A binder at this site has to satisfy a mixed surface: β-strands that present backbone hydrogen-bonding groups and patches of hydrophobic side chains, next to helices bearing acidic and aromatic residues. The target was a DNA repair protein from Hyphomicrobiales, possibly a single domain of it, and the binder was a nanobody. All structures and outcomes here were computed, with each verdict resting on a model's score for the interface and none on an experiment.

Target sequence: MKHEGYIAEVSYEDGDALMNGVVVNARGTLHFAGRDIDDLRRAFAETIDDYREWCKDRGVEPEKPYSGTLSLRIPPELHKRVAEQAAKAGESINQFIAARLADVA

Starting nanobody: QVQLVESGGGLVQPGGRLRLSCAASGFPFRFNAMQWYRQSPGTERELVAAIQRGGRSTDYGDSVKGRFTISRDNAKTTVYLEMNSLKPEDTATYYCSAFVDYETYWGRGTQVTVSS

This is the structural model for those sequences.
């Protein structure tokens, strides 16, 4: 379950009155509960709003989820070479760079 | 270690009121939803009330809606259940619960008895 870049794992066992959600990519484990999926989604949104408010009151930044987006600053000549190589491979610059990062990660 | 300690139960006449407390420790209380359940002998535990971590969003079992109020004090790590207009059907052991590390934890319970 996803909300504004946060990811929650949903847990439910047969016979439980409530479904449980646990946010896995926040500063700590955040827990919320709901009777059904719609209720759980509302609880998730409210939990994230409350978490951000709590962080603001404490003067801390909430953890930013890893979006898969990053910004690079590279020399213009390297940028050109990467663009040319991506074109030769029939790929976007993003696809070309991501493949190379996967090799070294 | 997770600890939940309920208190405030007792014997009360029909139409009476009680306030239950659950003192919590051993987990990040502020970041957890909290619940009250109850159980009578020979029955399964049933949800009475639930409250989200921010204290604004609450939910109730149909049989207690309008009569019971759940609240929480995050500074005192305590959840409350204000019970009004009590009926004999409300007689049960009341349990506080929390979901921590993908497990449900229960207190020992506090007995509420509503009888003439």
């Amino acid at each position: 379950m996803k909300h504004e870049g946060y990811i929650a794992e949903v847990s439910y066992e047969d016979g439980d009155a409530l479904m449980n959600g646990v946010v896995v990519n926040a500063r700590g484990t955040l827990h919320f509960a709901g009777r059904d999926i719609d209720d759980l989604r509302r609880a998730f949104a409210e939990t994230i709003d409350d978490y951000r408010e709590w962080c603001k009151d404490r003067g801390v930044e909430p953890e930013k989820p890893y979006s898969g987006t990053l910004s690079l600053r590279i020399p213009p000549e390297l940028h050109k070479r990467v663009a040319e190589q991506a074109a030769k491979a029939g790929e976007s610059i993003n696809q070309f760079i991501a493949a190379r990062l996967a090799d070294v990660a | 270690q997770v600890q939940l300690v309920e208190s405030g139960g007792g014997l009360v006449q029909p139409g009476g009121r009680l306030r239950l407390s659950c003192a919590a420790s051993g987990f990040p209380f502020r970041f957890n939803a909290m619940q009250w359940y109850r159980q009578s002998p020979g029955t399964e535990r049933e949800l009475v009330a639930a409250i989200q971590r921010g204290g604004r969003s609450t939910d109730y079992g149909d049989s207690v809606k309008g009569r019971f109020t759940i609240s929480r004090d995050n500074a005192k790590t305590t959840v409350y259940l204000e019970m009004n207009s009590l009926k004999p059907e409300d007689t049960a052991t009341y349990y506080c619960s929390a979901f921590v590390d993908y497990e449900t934890y229960w207190g020992r319970g506090t007995q509420v008895t509503v009888s003439s």

Numbering runs sequentially along each chain and follows no antibody scheme. Residues belong to the nanobody unless marked as the target's. Each variant was compared with the working design, the best so far, which was initially the starting nanobody.

G54Y+R56K, both in CDR2, was inferior by the score. G54 had only grazed target D50, and the tyrosine packed against it. R56 had formed a salt bridge with target E53, whereas the lysine found no stable partner. Lysine keeps the charge but lacks arginine's broad hydrogen-bonding group, which may have mattered here.

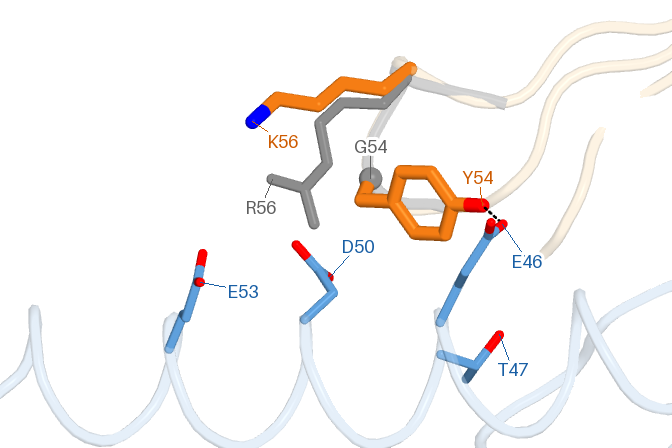
G54Y+R56K near target E46, T47, D50 and E53, with old side chains in gray, new ones in orange and target residues in blue. These views use one predicted model apiece and draw its polar contacts as dashes; the description keeps to bonds found in a majority of the models.

Q52L+R53K+R56K, all in CDR2, was far less likely to bind, by the model. Q52 had hydrogen-bonded to the backbone of target A33, which a leucine side chain cannot do. R53 had lain against target D50 and Y51, pairing with the aspartate, and R56 had paired with target E53. The variant could not be placed reliably, so its new contacts were unknown.

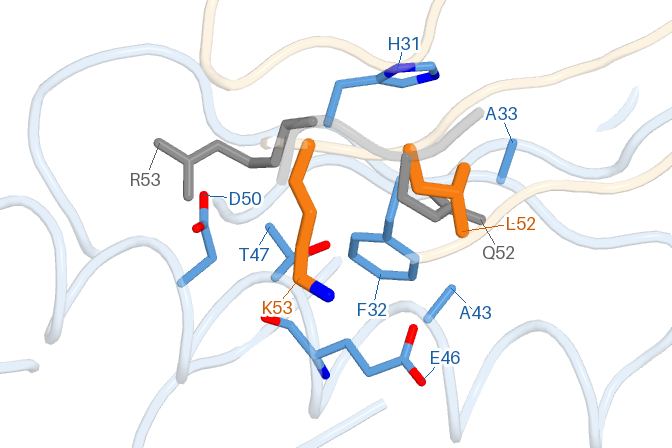
Q52L and R53K near target H31, F32, A33, E46 and D50.

With F31A+F99W, predicted affinity increased, and this became the working design. In CDR1, A31 gave up the phenylalanine's packing on target L30 and W54 but kept its backbone hydrogen bond to target H31. In CDR3, tryptophan covered target N20, V22 and H31, as F99 had, and also reached target S11. R53 gained contact with target L30. The larger ring plausibly covered the strands better, though its effect was not isolated.

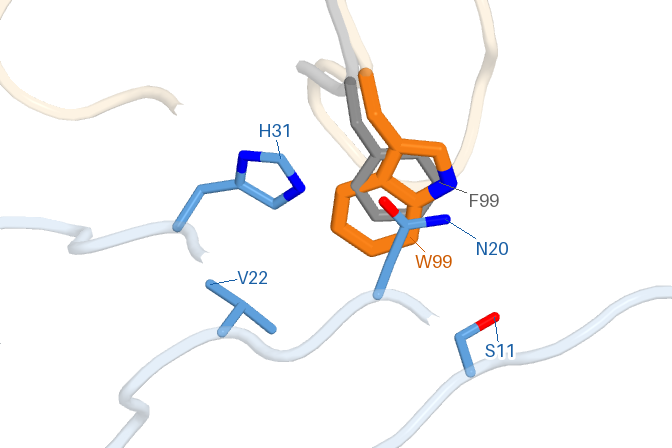
F99W beside target S11, N20, V22 and H31.

D59I+Y102H scored about the same and was not kept. In CDR2, isoleucine traded the salt bridge between D59 and target R35 for packing on target G34 and R35, and removed a negative charge close to target D39. Framework Y60 lost its backbone hydrogen bond to target R35. In CDR3, Y102 had hydrogen-bonded to target E9 and rested on target V22, while histidine only brushed target S11. Added packing and reduced repulsion may have offset these losses.

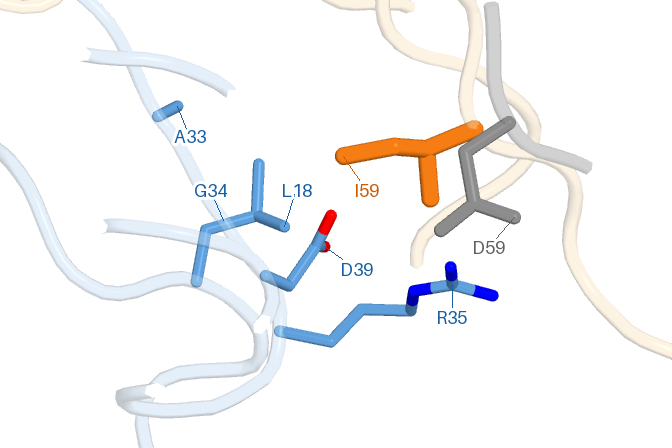
D59I near target L18, A33, G34, R35 and D39.

R53N+S57E+W99T was predicted to destabilize the complex greatly, and no trustworthy arrangement emerged. The substitutions removed R53's salt bridge with target D50, put an acid where S57 had hydrogen-bonded to target E46, and took the large ring off the strands. Charge repulsion and lost packing were both plausible causes.

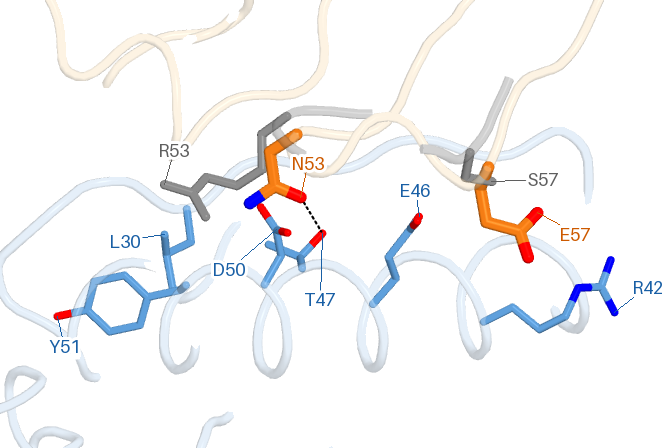
R53N and S57E near target L30, R42, E46, T47, D50 and Y51.

R30S+A31G, in CDR1, was superior by the score and became the working design. R30 had packed on target W54, whereas serine made no lasting contact, and glycine preserved the backbone bond to target H31. P28 now rested on target T29, while R53 lost its packing on target D50 but kept the salt bridge. The loop may have settled more comfortably, although the contacts did not clearly explain the gain.

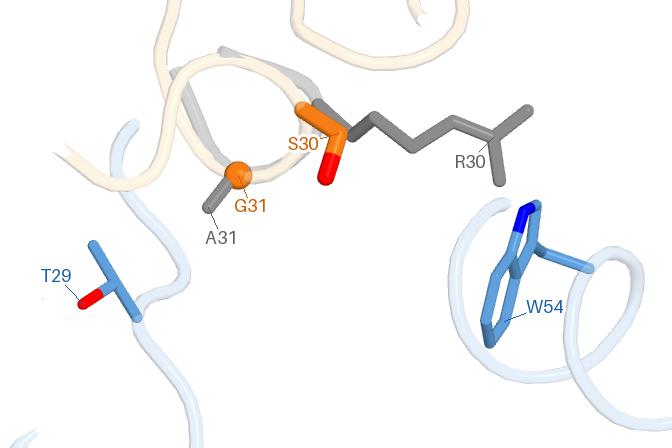
R30S+A31G near target T29 and W54.

Predicted affinity decreased sharply with G31Y+A33S+W99T. Tyrosine added packing on target G28, T29 and L30. In CDR1, serine added hydrogen bonding to target H31 but lost the contact A33 had made with target F32. Threonine still touched target N20 and H31 but left target S11 and V22, and P28 and R53 lost their contacts with target T29 and L30, respectively. This second large drop involving W99T suggested that position 99 needed a bulky side chain.

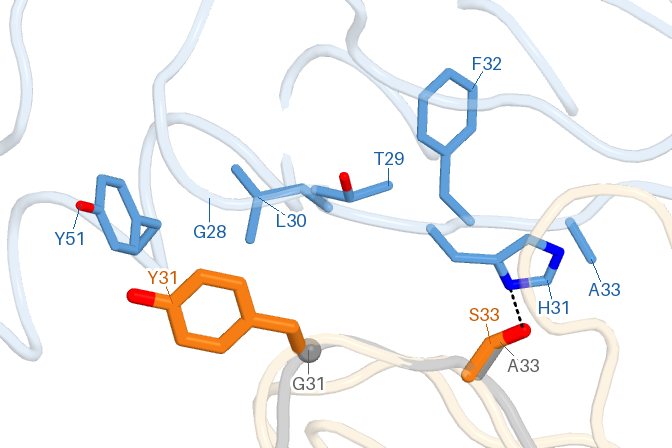
G31Y+A33S beside target G28 through A33 and Y51.

D59F+Y102K was expected to reduce affinity. Phenylalanine spread over target L18, A33, G34 and R35, at the cost of both the salt bridge and Y60's backbone bond to target R35. Lysine replaced Y102's hydrogen bond to target E9 with a salt bridge and gave up its packing on target S11 and V22. The new packing apparently did not make up for what was lost.

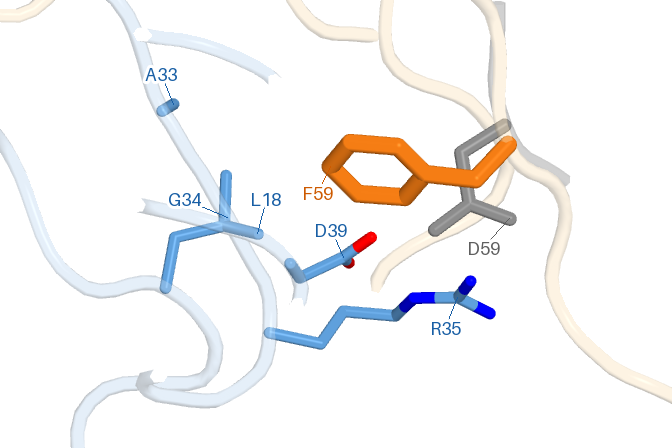
D59F near target L18, A33, G34, R35 and D39.

N32H+Y102K left the score essentially unchanged, so the working design stood. In CDR1, histidine kept N32's contact with target H31 and added target T29. K102 again exchanged the tyrosine's contacts for a salt bridge with target E9. Unless the histidine masked a penalty, this pointed to D59F as the liability in the preceding variant.

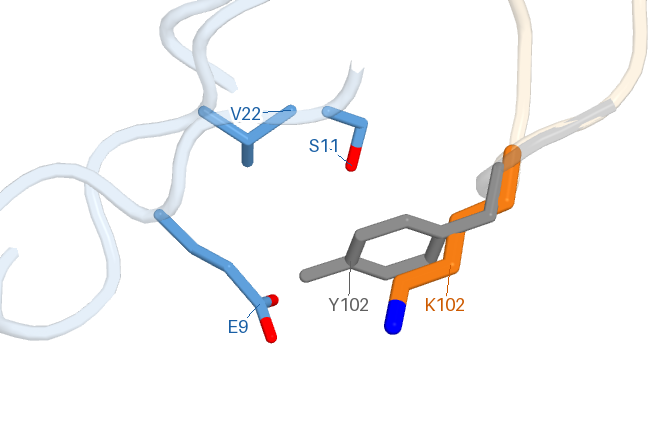
Y102K near target E9, S11 and V22.

A33Q+R56K was far inferior by the score. Glutamine kept the alanine's backbone bond to target H31 and its packing on target F32, and also reached target A33. R56 had by now been bridging target D50 and E53, but lysine held only the glutamate. Crowding beside the paired backbones may have compounded that loss, though the contacts alone did not account for so large a drop.

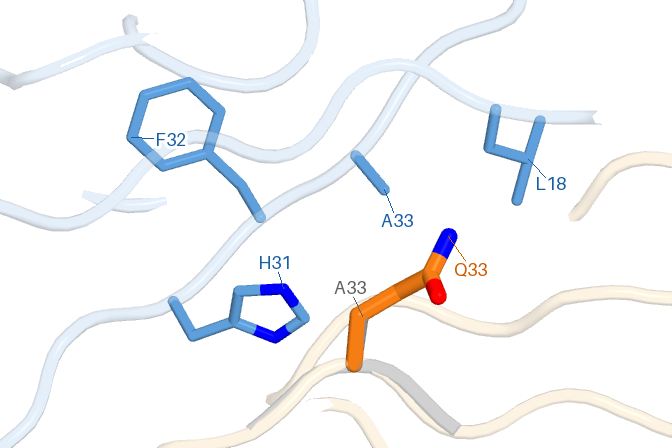
A33Q beside target L18, H31, F32 and A33.

P28I+S30R, in CDR1, made no appreciable difference to predicted affinity and was set aside. Isoleucine packed on target T29 as proline had. Where serine had lacked a partner, arginine paired with target D50 and lay against target W54. It was unclear why those additions brought no gain.

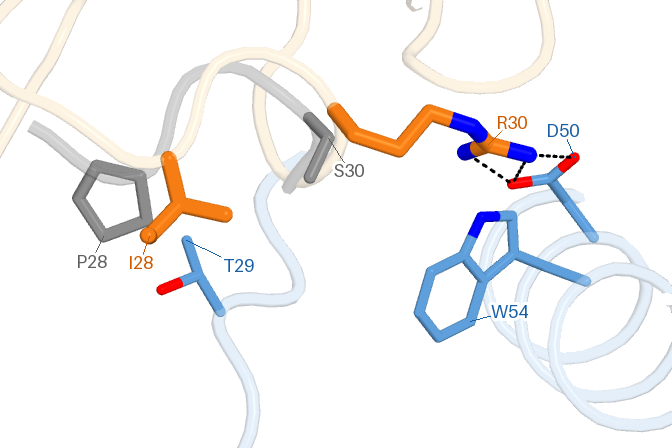
P28I+S30R near target T29, D50 and W54.

The model rated G31P+R56K less likely to bind. Proline retained the backbone bond to target H31 and added packing on target L30, but P28 lost contact with target T29. K56 formed neither of the arginine's salt bridges and scarcely reached target E53. Every variant containing R56K had fared worse, which implicated it without isolating it.

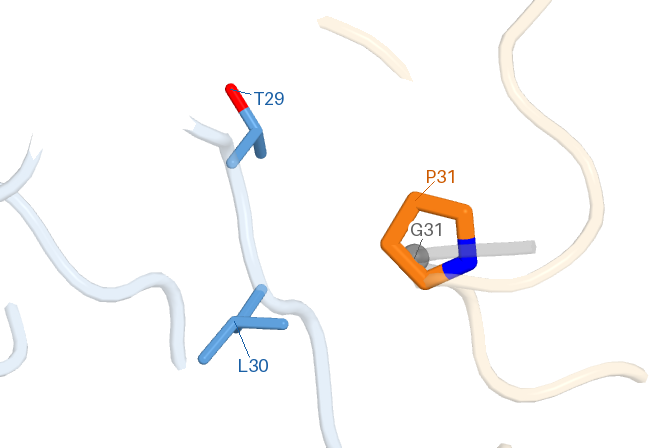
G31P beside target T29 and L30.

Q35L+G54A was predicted to destabilize the complex. At the end of CDR1, leucine packed on target L18 just as glutamine had, and A54 pressed on target D50, which glycine had hardly touched. The contacts offered no clear cause. Taken with G54Y, however, the result hinted that the CDR2 turn preferred glycine's backbone freedom.

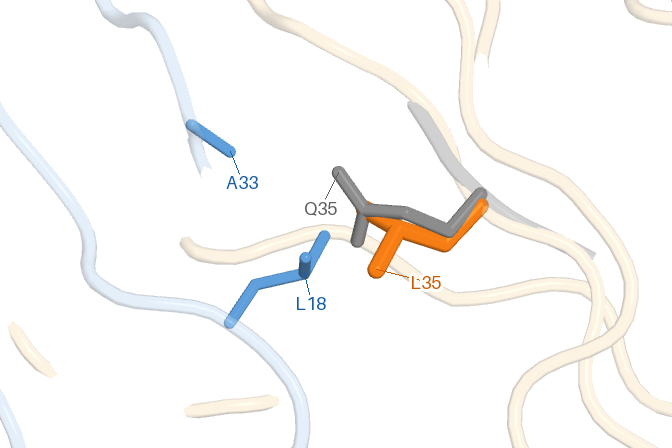
Q35L beside target L18 and A33.

R53F+W99F was on a par with the working design by the score and was not adopted. F53 exchanged the salt bridge with target D50, and packing on target L30 and T47, for packing on target D50, Y51 and W54. F99 touched the same residues as the tryptophan. R56 left target E53 and gained contact with target E46. Position 53 therefore seemed not to need a charge, and either ring appeared workable at 99.

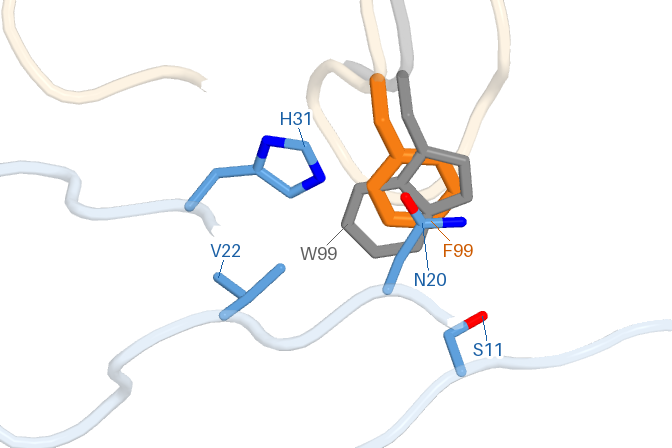
W99F beside target S11, N20, V22 and H31.

P28I+G31F+R53A was expected to enhance affinity and became the working design. Unlike glycine, F31 packed on target G28, T29, L30, Y51 and W54, while still making the backbone bond to target H31. I28 lost the proline's contact with target T29. A53 gave up the arginine's packing and salt bridge, only grazing target H31. R56 again moved from target E53 toward target E46, to which S57 gained a backbone hydrogen bond. Shortening residue 53 may have let the ring settle between strand and helix, since R53 had also occupied the surface of target L30.

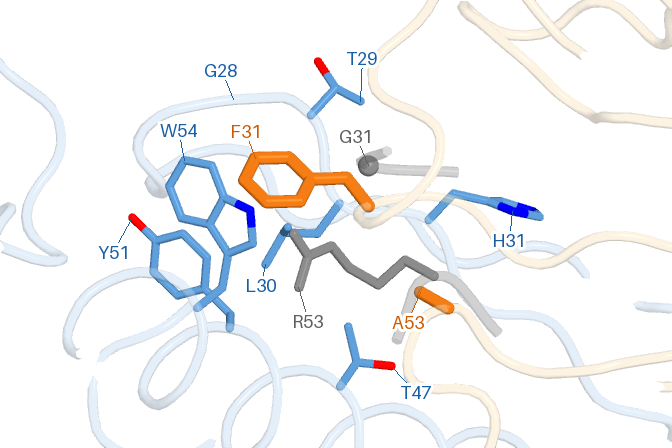
G31F+R53A near target G28, T29, L30, H31, T47, Y51 and W54.

With S30R+F31G, predicted affinity decreased. Arginine replaced a hydrogen bond from S30 to target W54 with packing on that residue. Glycine kept the backbone bond but lost all of the ring's contacts, and I28 moved onto target T29. Because S30R had been tolerated alongside P28I earlier, losing F31 was the likelier cause.

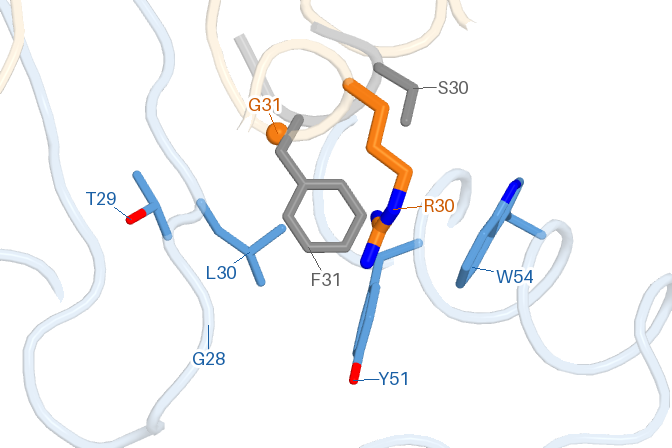
S30R+F31G near target G28, T29, L30, Y51 and W54.

The best design overall was thus the one reached with P28I+G31F+R53A. It differed from the start by P28I+R30S+R53A+F99W, with F31 removed and later restored. It was far superior to the start by the score, and its interface was predicted with confidence.

Final nanobody: QVQLVESGGGLVQPGGRLRLSCAASGFIFSFNAMQWYRQSPGTERELVAAIQAGGRSTDYGDSVKGRFTISRDNAKTTVYLEMNSLKPEDTATYYCSAWVDYETYWGRGTQVTVSS

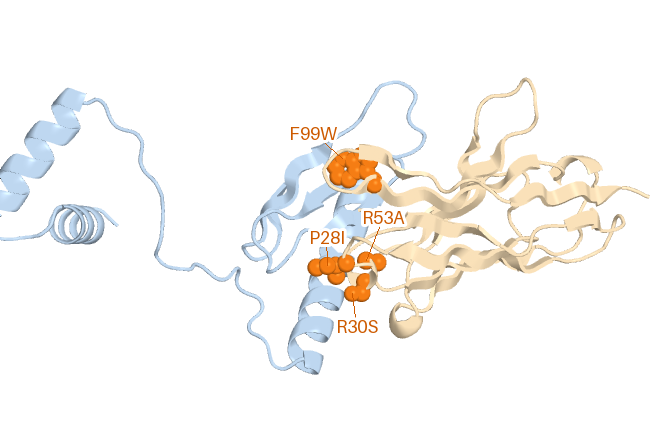
The final complex, with the target in pale blue, the nanobody in pale orange and side chains that differ from the start as orange spheres.

The predictions favored a binder that paired its backbone at positions 31 and 33 with target H31 and placed an aromatic ring on either side: phenylalanine at 31 against target L30, Y51 and W54, and tryptophan or phenylalanine at 99 over target S11, N20, V22 and H31. Small residues at 30 and 53 accompanied the best fit of F31, and alanine at 33 and glycine at 54 were never bettered. The favored polar contacts were Q52 with the backbone of target A33, R56 with target D50, S57 with target E46, and D59 and Y60 with target R35. Q35 and framework L47 covered target L18, while position 102 appeared more forgiving.

Although no substitution was tested alone, the predictions argued against lysine at 56, threonine at 99, phenylalanine at 59, larger residues at 33 or 54, and an acid facing target E46. Additional salt bridges did not reliably raise predicted affinity.